Designing a minibinder against a Bifidobacterium toxin

An arginine stands out on one strand of our target, a toxin sequence from an unclassified Bifidobacterium. Around it lies a mixed surface of charged side chains and hydrophobic patches, and against that surface we place a helical minibinder of 92 residues.

Here is the target: MFARRNYGGAGEPPPDEGIMWYNIKLFPLNSAMKHGVSKEDMCHVARHPRVIMTLREEPRKELYLGFDTVGRPLEVIVDDMPPGKAIIHAMPMRKKYVPYLRGGQQ

And here is the starting binder: MKKFEEMTPEEQAEVVKKFQKMILSDIEQFKNDLEEFLEDAEAGEEGLEEELKAIVEDFIDSLKATFLRAYLEYGFGPELAEEYEEDYEALQ

In silico complex, binder last:
């Protein structure tokens, strides 16, 4: 009967107490390497993000902000696909996102 | 998974609607990024060429992912599969 939910804004995430960890299979695409970020480094950021911002709700597409294996700031785009999460884009973090690393939102 | 050409017209319409919504969402993100870019340009920011390139490449990568999803889920066009064979294999 109801085709979809409309989220206008007020929903906040529940407390993360008791939330189970998921093993999520990551699929770094070869095409995501065009900016010189290795698959190892983009997966590192996807597994250890400092900030996650939603770009599209359904299917889910997210911008992950974090650091690679040697501490360089990266931005990584993760798109939900069968059979899991595909890393479709990765590059050195653009200046506009650097402030987000200090508190999630600047 | 049933291929697109094996679907009923009703099933095909739902698939088209699904991918249309994904593409429109990616277009909206691209539009928002370009509007922010124009504000940066008016403010005299530096690095505008790199920012514009990143915006365009993000949009292109998003569209590629959408077409790759169409192939994975519905066998959408053999020609698309040939161009993205390595990425398709990564998702197998």
């Amino acid at each position: 009967m109801f085709a979809r939910r409309n989220y206008g804004g007020a929903g906040e995430p529940p407390p993360d107490e008791g939330i189970m960890w998921y093993n999520i299979k990551l699929f770094p695409l070869n095409s995501a390497m065009k900016h010189g970020v290795s698959k190892e480094d983009m997966c590192h950021v996807a597994r250890h993000p400092r900030v996650i911002m939603t770009l599209r709700e359904e299917p889910r597409k997210e911008l992950y902000l974090g650091f690679d294996t040697v501490g360089r700031p990266l931005e990584v785009i993760v798109d939900d696909m069968p059979p899991g999460k595909a890393i479709i884009h990765a590059m050195p973090m653009r200046k506009k996102y650097v402030p987000y690393l200090r508190g999630g939102q600047q | 998974m049933k291929k697109f050409e094996e679907m009923t017209p009703e099933e095909q319409a739902e698939v088209v609607k699904k991918f249309q919504k994904m593409i429109l969402s990616d277009i909206e993100q691209f539009k928002n990024d370009l509007e922010e870019f124009l504000e940066d340009a008016e403010a005299g920011e530096e690095g505008l060429e790199e920012e514009l390139k990143a915006i365009v490449e993000d949009f292109i990568d998003s569209l590629k992912a959408t077409f790759l999803r169409a192939y994975l889920e519905y066998g959408f066009g053999p020609e698309l599969a040939e161009e993205y064979e390595e990425d398709y294999e990564a998702l197998q």

Every structure and binding outcome here comes from a computer prediction, and none is measured. All mutations are in the binder. Each mutant is built on the current lead, the best design so far, and compared with it, and its mutations carry forward only if it takes over.

1. We begin with asparagine in place of Asp26, on the first helix. Predicted binding strength seems lower than for the starting design. The aspartate forms salt bridges with the target's Arg56, our arginine, and Lys61. Asparagine has nearly the same shape and still hydrogen bonds to both, so the missing charge is the likely cost.

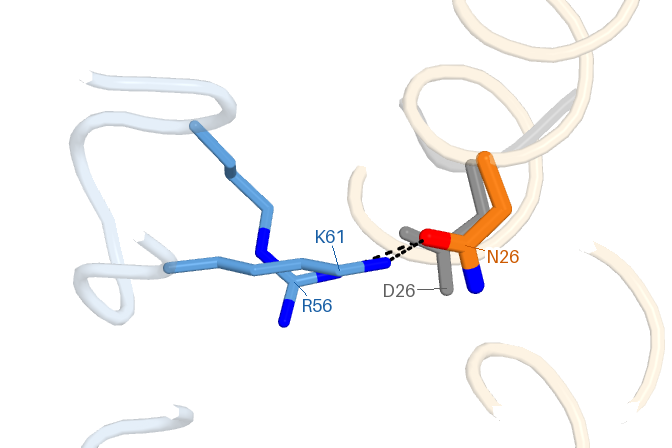
Asparagine in place of Asp26 beside target Arg56 and Lys61, with the old side chain gray, the new one orange and target residues blue, as in all close-ups. Each close-up shows one of several predicted models, with close polar atoms joined by dashes; the discussion ignores those that don't recur across predictions.

2. Tryptophan in place of Ala54, with methionine in place of Arg69, both on the second helix, is likely a setback for affinity. Tryptophan rests on target Met91 and Arg94, as alanine does. Methionine keeps the arginine's contact with target Pro59 and Met81, but gives up a salt bridge to Asp79 and a hydrogen bond to the Asp80 backbone. Those losses are the natural suspects, though neither mutation is tested alone.

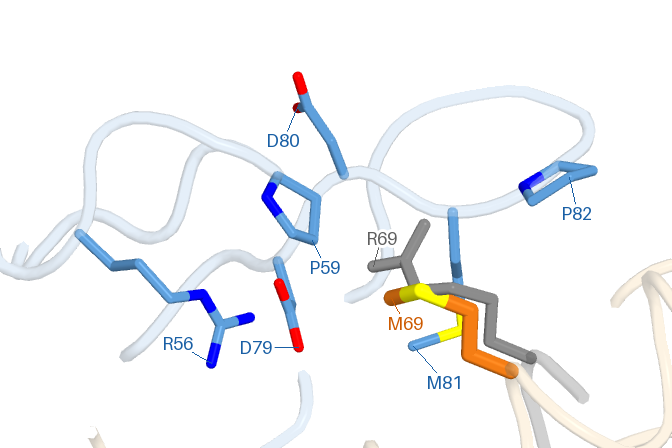
Methionine in place of Arg69, with target Arg56, Pro59, Asp79, Asp80 and Met81.

3. The mutant with glutamate in place of Asp26 and histidine in place of Glu57, modelled against the target, shows no real change in affinity. Glutamate keeps both salt bridges, and histidine keeps the hydrogen bond to target His35. Preserving those interactions appears to be enough here, and the current lead stays.

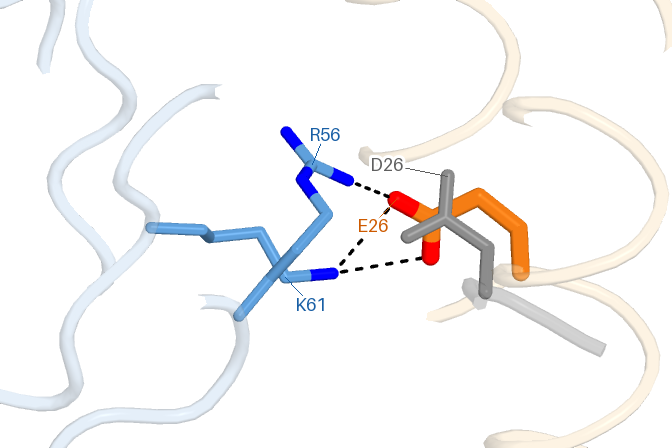
Glutamate in place of Asp26, with target Arg56 and Lys61.

4. For glutamate in place of Arg69, the affinity prediction points sharply down. No reliable bound arrangement emerges, so we can reason only from the old contacts. Arginine sits near the like charge of target Arg56, but it also pairs with target Asp79, which a glutamate would probably repel.

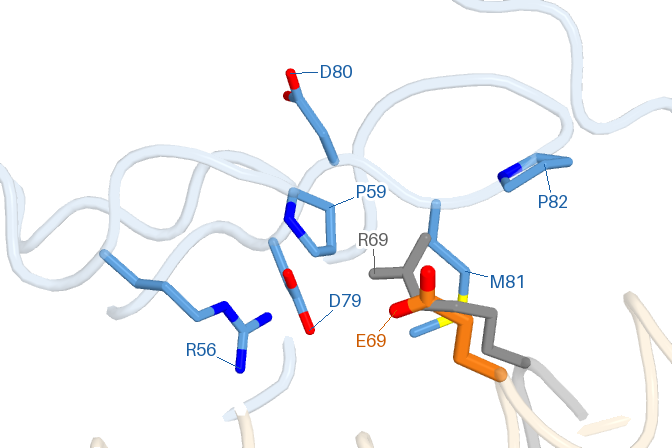
Glutamate in place of Arg69, with target Arg56, Asp79 and Asp80.

5. Now take phenylalanine in place of Asp26, leucine in place of Glu49 and glutamate in place of Leu91. Predicted binding seems far weaker than for the current lead, and the complex has no dependable placement. Glu49 has no lasting target contact to lose. The other mutations remove the salt bridges at 26 and put a charge where the third helix meets hydrophobic target residues Phe27, Leu29 and Pro83. Either could be responsible.

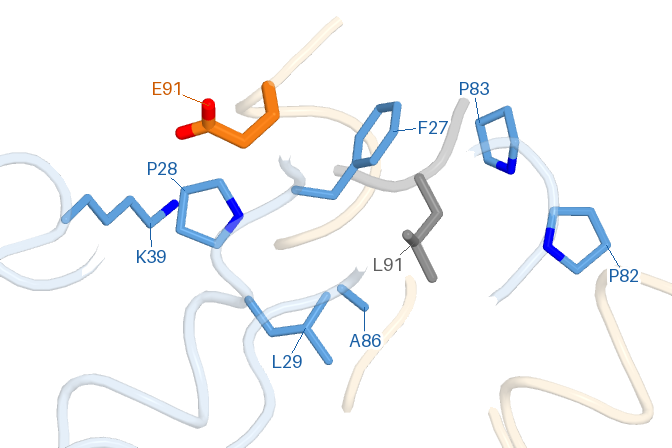
Glutamate in place of Leu91, laid onto the earlier design's pose, with target Phe27, Leu29 and Pro83.

6. Aspartate in place of Ile55, with tyrosine in place of Asp61, is expected to weaken binding. Position 55 goes from grazing target Arg94 to forming salt bridges with Arg94 and Lys96. Tyrosine, however, merely leans on target Ser31 and Lys34, whereas Asp61 pairs with Lys34 and hydrogen bonds to His89. That loss may outweigh the new bridges.

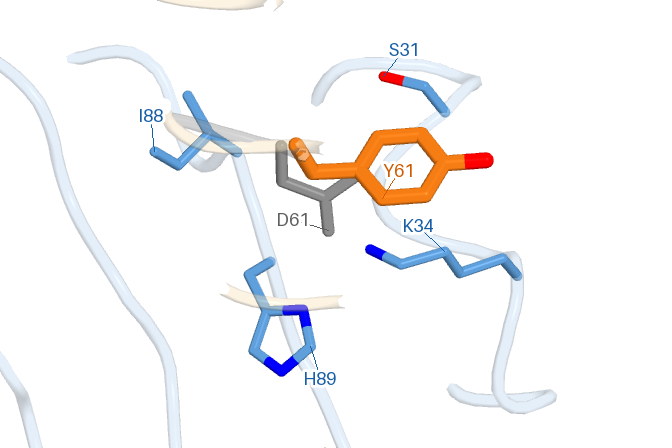
Tyrosine in place of Asp61, with target Ser31, Lys34 and His89.

7. With tyrosine in place of Glu57 and serine in place of Asp61, the computed result is a loss in affinity. Tyrosine touches target His35 without the former hydrogen bond, and the short serine hardly reaches target Ile88 and His89. Both positions give up polar interactions, so we cannot apportion the loss.

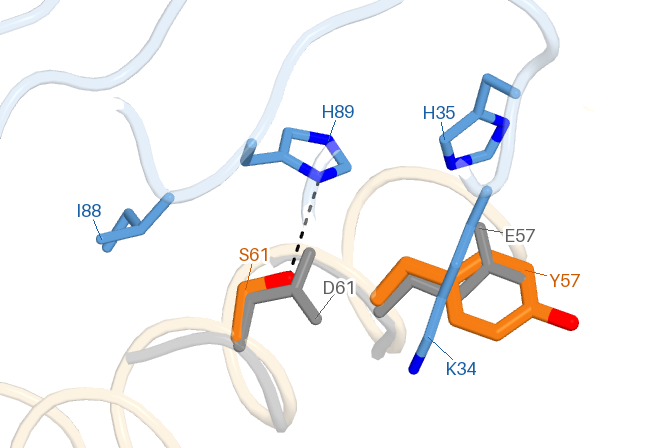
Serine in place of Asp61 and tyrosine in place of Glu57, with target Lys34, His35 and His89.

8. For tyrosine in place of Ala54, predicted affinity is about flat. The ring adds target His35 to the existing contacts with Met91 and Arg94, while binder Asp61 loses its hydrogen bond to target His89. There is apparently room for a ring but no net reward, and we keep alanine.

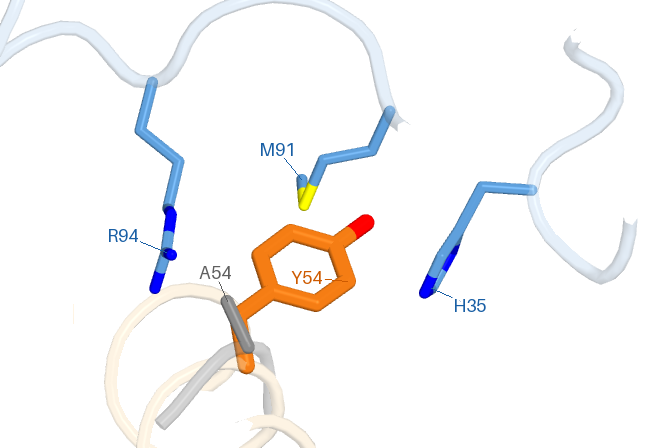
Tyrosine in place of Ala54, with target His35, Met91 and Arg94.

9. Next come tyrosine in place of Phe19 and glutamate in place of Met22. Predicted binding strength seems higher than for the current lead, and both carry forward. Position 19 makes no consistent target contact either way. Glutamate keeps methionine's contact with target Pro59 and adds a salt bridge to Arg56, making it the likelier contributor. Binder Glu51 also picks up a bridge to target Arg94.

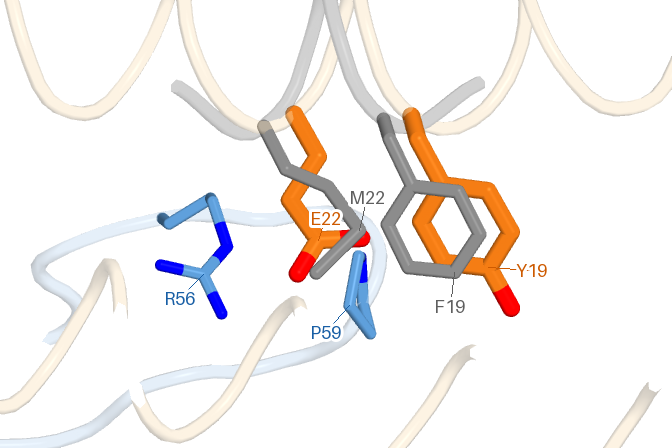
Glutamate in place of Met22 and tyrosine in place of Phe19, with target Arg56 and Pro59.

10. Glutamine in place of Glu51, with tryptophan in place of Ser62, is likely a step back in affinity. Glutamine lets go of target Arg94 and Lys96, both salt bridge partners of the glutamate. Tryptophan trades serine's hydrogen bond to target Lys61 for packing against Lys61 and Ile77, and binder Glu22 loses its bridge to target Arg56. The added bulk seems a poor exchange for those polar interactions.

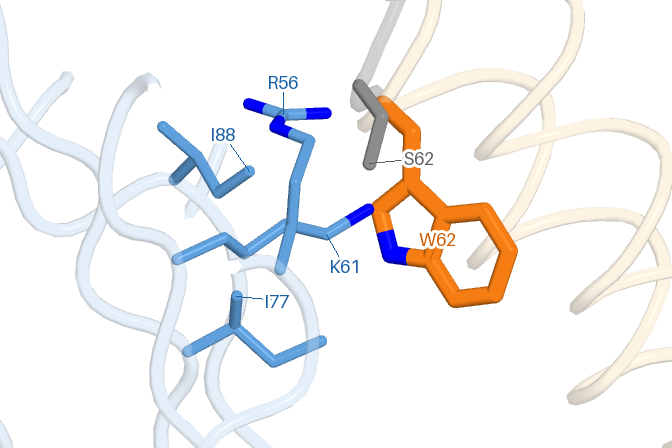
Tryptophan in place of Ser62, with target Arg56, Lys61 and Ile77.

11. Glutamate in place of Arg69, now modelled on the current lead, gives a large loss in affinity. Again no trustworthy complex forms. The mutations at 19 and 22 evidently cannot offset reversing the charge that faces target Asp79.

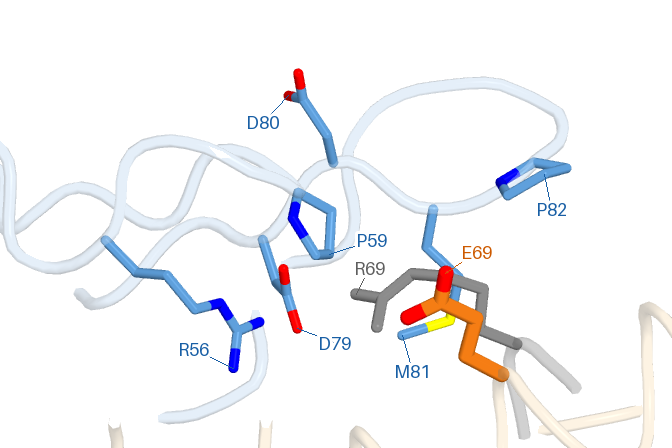
Glutamate in place of Arg69, with target Pro59, Asp79 and Met81.

12. For isoleucine in place of Arg69 and tyrosine in place of Leu91, the affinity prediction falls steeply. The binder finds no convincing position. Isoleucine cannot supply arginine's salt bridge or hydrogen bond, and tyrosine may fit poorly where leucine meets target Phe27, Leu29, Met81 and Pro83. The two effects cannot be separated.

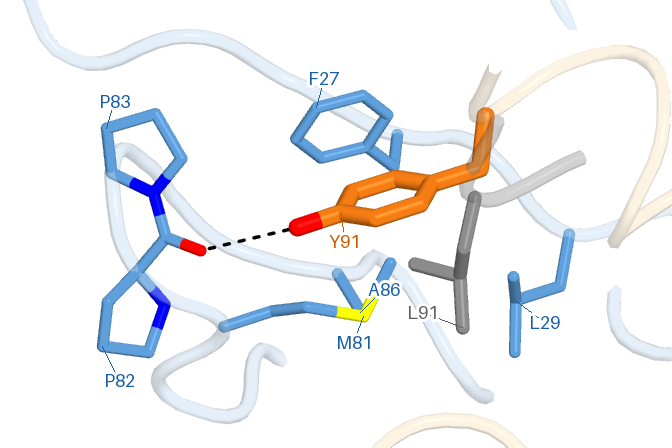
Tyrosine in place of Leu91, with target Phe27, Leu29, Met81 and Pro83.

13. With isoleucine in place of Asp58, predicted binding seems stronger than for the current lead, so we carry it forward. The aspartate lies against target Ile77 with no salt bridge to satisfy its charge. Isoleucine contacts both Ile77 and His89, and a hydrophobic side chain plausibly suits this patch of strand better. Here a single mutation earns the credit.

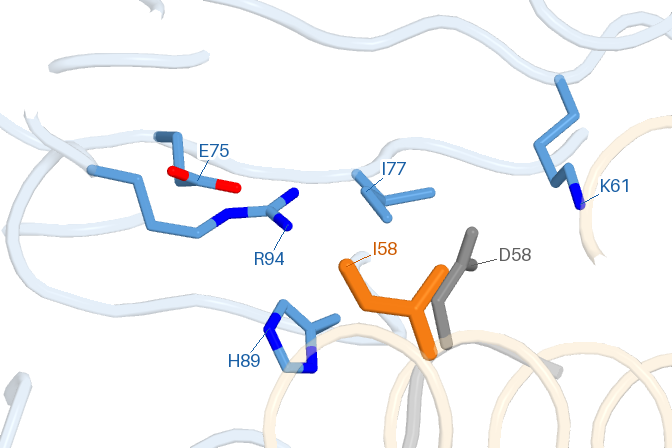
Isoleucine in place of Asp58, with target Ile77 and His89.

14. Lysine in place of Leu72, aspartate in place of Glu73 and leucine in place of Phe76 are together a likely improvement in affinity, and all three join the current lead. Lysine keeps leucine's contact with target Met81 and adds a hydrogen bond to the Pro82 backbone. Position 73 loses a glancing contact with Pro82, and loop position 76 has no regular partner before or after. Lysine offers the clearest explanation, but it is not tested alone.

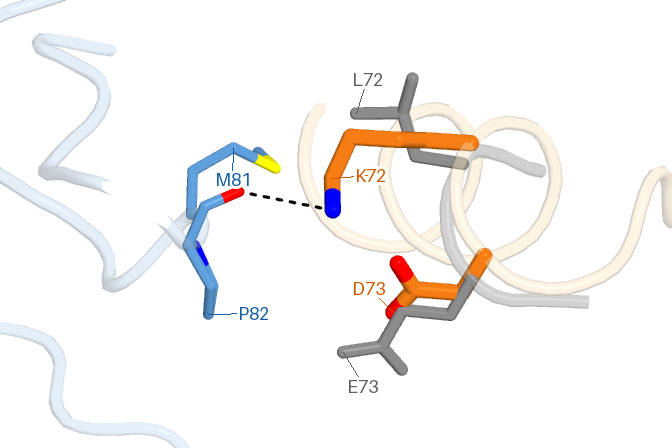
Lysine in place of Leu72 and aspartate in place of Glu73, with target Met81 and Pro82.

15. The mutant with asparagine in place of Glu22, aspartate in place of Glu36 and threonine in place of Glu57 shows a computed loss in affinity. Three interactions with the target disappear: the salt bridge from 22 to Arg56, the one from 36 to Lys96, and the hydrogen bond from 57 to His35. Aspartate keeps the charge at 36, so reach may matter too.

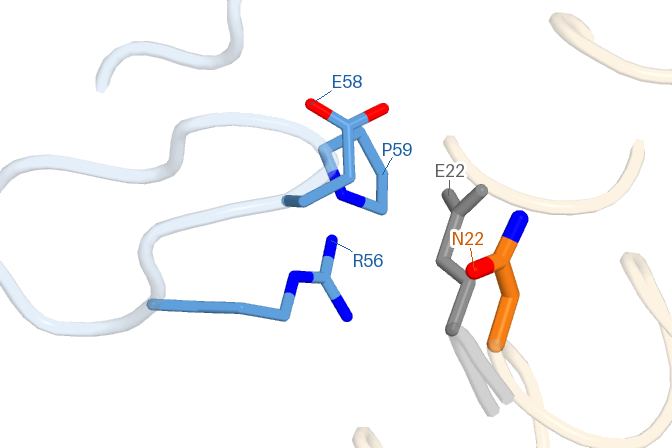
Asparagine in place of Glu22, with target Arg56 and Pro59.

16. For phenylalanine in place of Glu57, predicted affinity goes down. The ring lies against target Lys34 and His35 but cannot make glutamate's hydrogen bond to His35. Since histidine keeps that bond in the level third mutant, a polar partner seems preferred here.

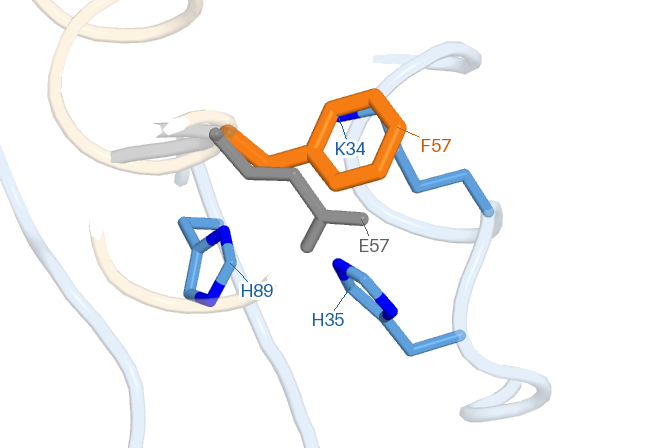
Phenylalanine in place of Glu57, with target Lys34 and His35.

17. With glutamine in place of Ala54, modelled binding seems weaker than for the current lead. Both residues touch target Met91 and Arg94, and tyrosine is tolerated in the eighth mutant, so size and direct contacts do not explain this. Nearby, binder Glu51 loses its bridge to target Lys96, which may contribute.

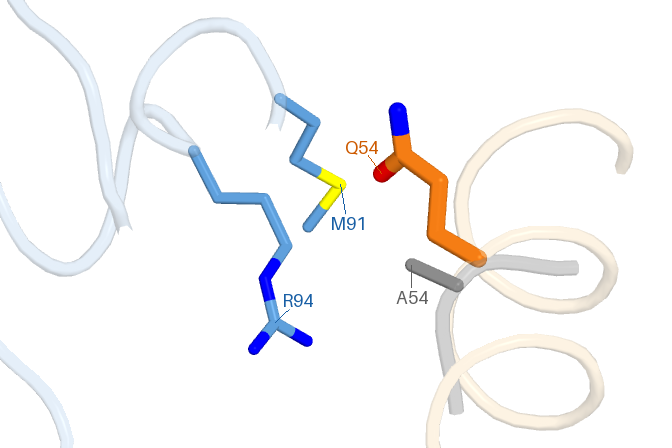
Glutamine in place of Ala54, with target Met91 and Arg94.

18. Serine in place of Asp26, with arginine in place of Ile55, is likely a setback for affinity. Serine only brushes target Arg56, forfeiting the bridges to it and Lys61. Arginine brings positive charge close to target Arg94 and Lys96. Both mutations look electrostatically unfavorable.

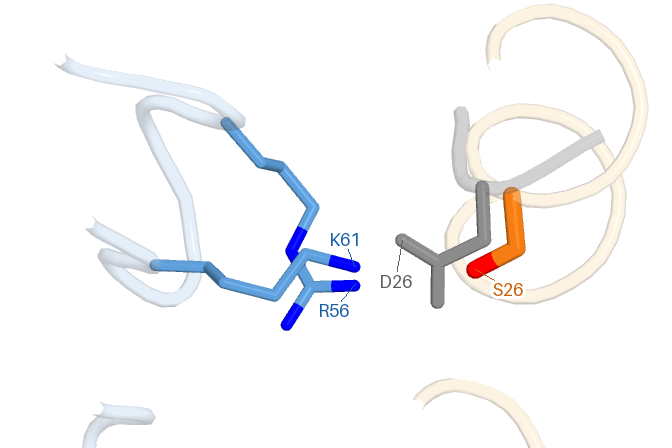
Serine in place of Asp26, with target Arg56 and Lys61.

19. Aspartate in place of Glu57 and phenylalanine in place of Asp87, modelled against the target, give a loss in affinity. Aspartate preserves the contacts with target Lys34 and His35. Phenylalanine leaves target Leu29 and Asn30 for Phe27 and Met81, abandoning a hydrogen bond to the Asn30 backbone. That makes position 87 the likelier cause.

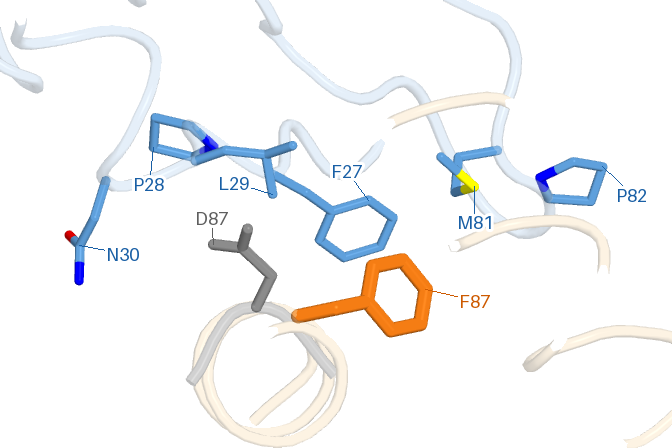
Phenylalanine in place of Asp87, with target Phe27, Leu29, Asn30 and Met81.

The best design overall is the fourteenth mutant, which carries Tyr19, Glu22, Ile58, Lys72, Asp73 and Leu76. It is predicted to bind far better than the start, with a confidently modelled interface.

Here is its sequence: MKKFEEMTPEEQAEVVKKYQKEILSDIEQFKNDLEEFLEDAEAGEEGLEEELKAIVEIFIDSLKATFLRAYKDYGLGPELAEEYEEDYEALQ

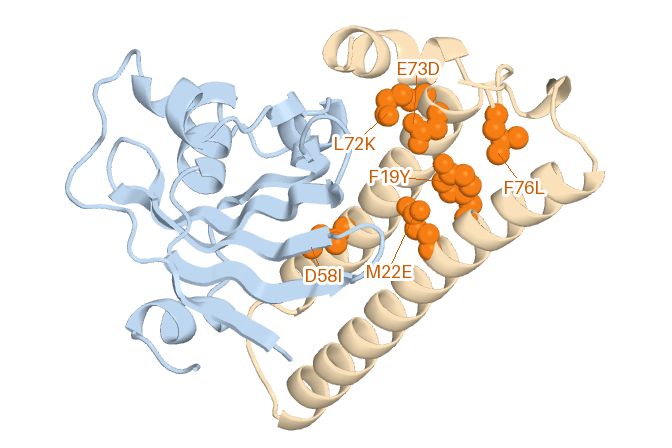
The whole final complex, with the target pale blue, the binder pale orange and side chains that differ from the start as orange spheres.

So what does this target want? The predictions favor acidic binder residues facing its positive charges: 22 and 26 at Arg56, with 26 also reaching Lys61, then 36 and 51 at Lys96, and 61 at Lys34. They favor arginine at 69, opposite target Asp79, and hydrogen bonding side chains at binder positions 57, 62, 72 and 87. Hydrophobic residues suit position 58, over target Ile77, and 91, beside target Phe27, while alanine suffices at 54. The evidence is firmest for 26, 57, 58 and 69, where single mutations are tested.

Above all, the predictions argue against reversing the charge at 69. They also discourage neutralizing 26, placing glutamine at 54, and trading a salt bridge or hydrogen bond for a bulky ring that only adds packing.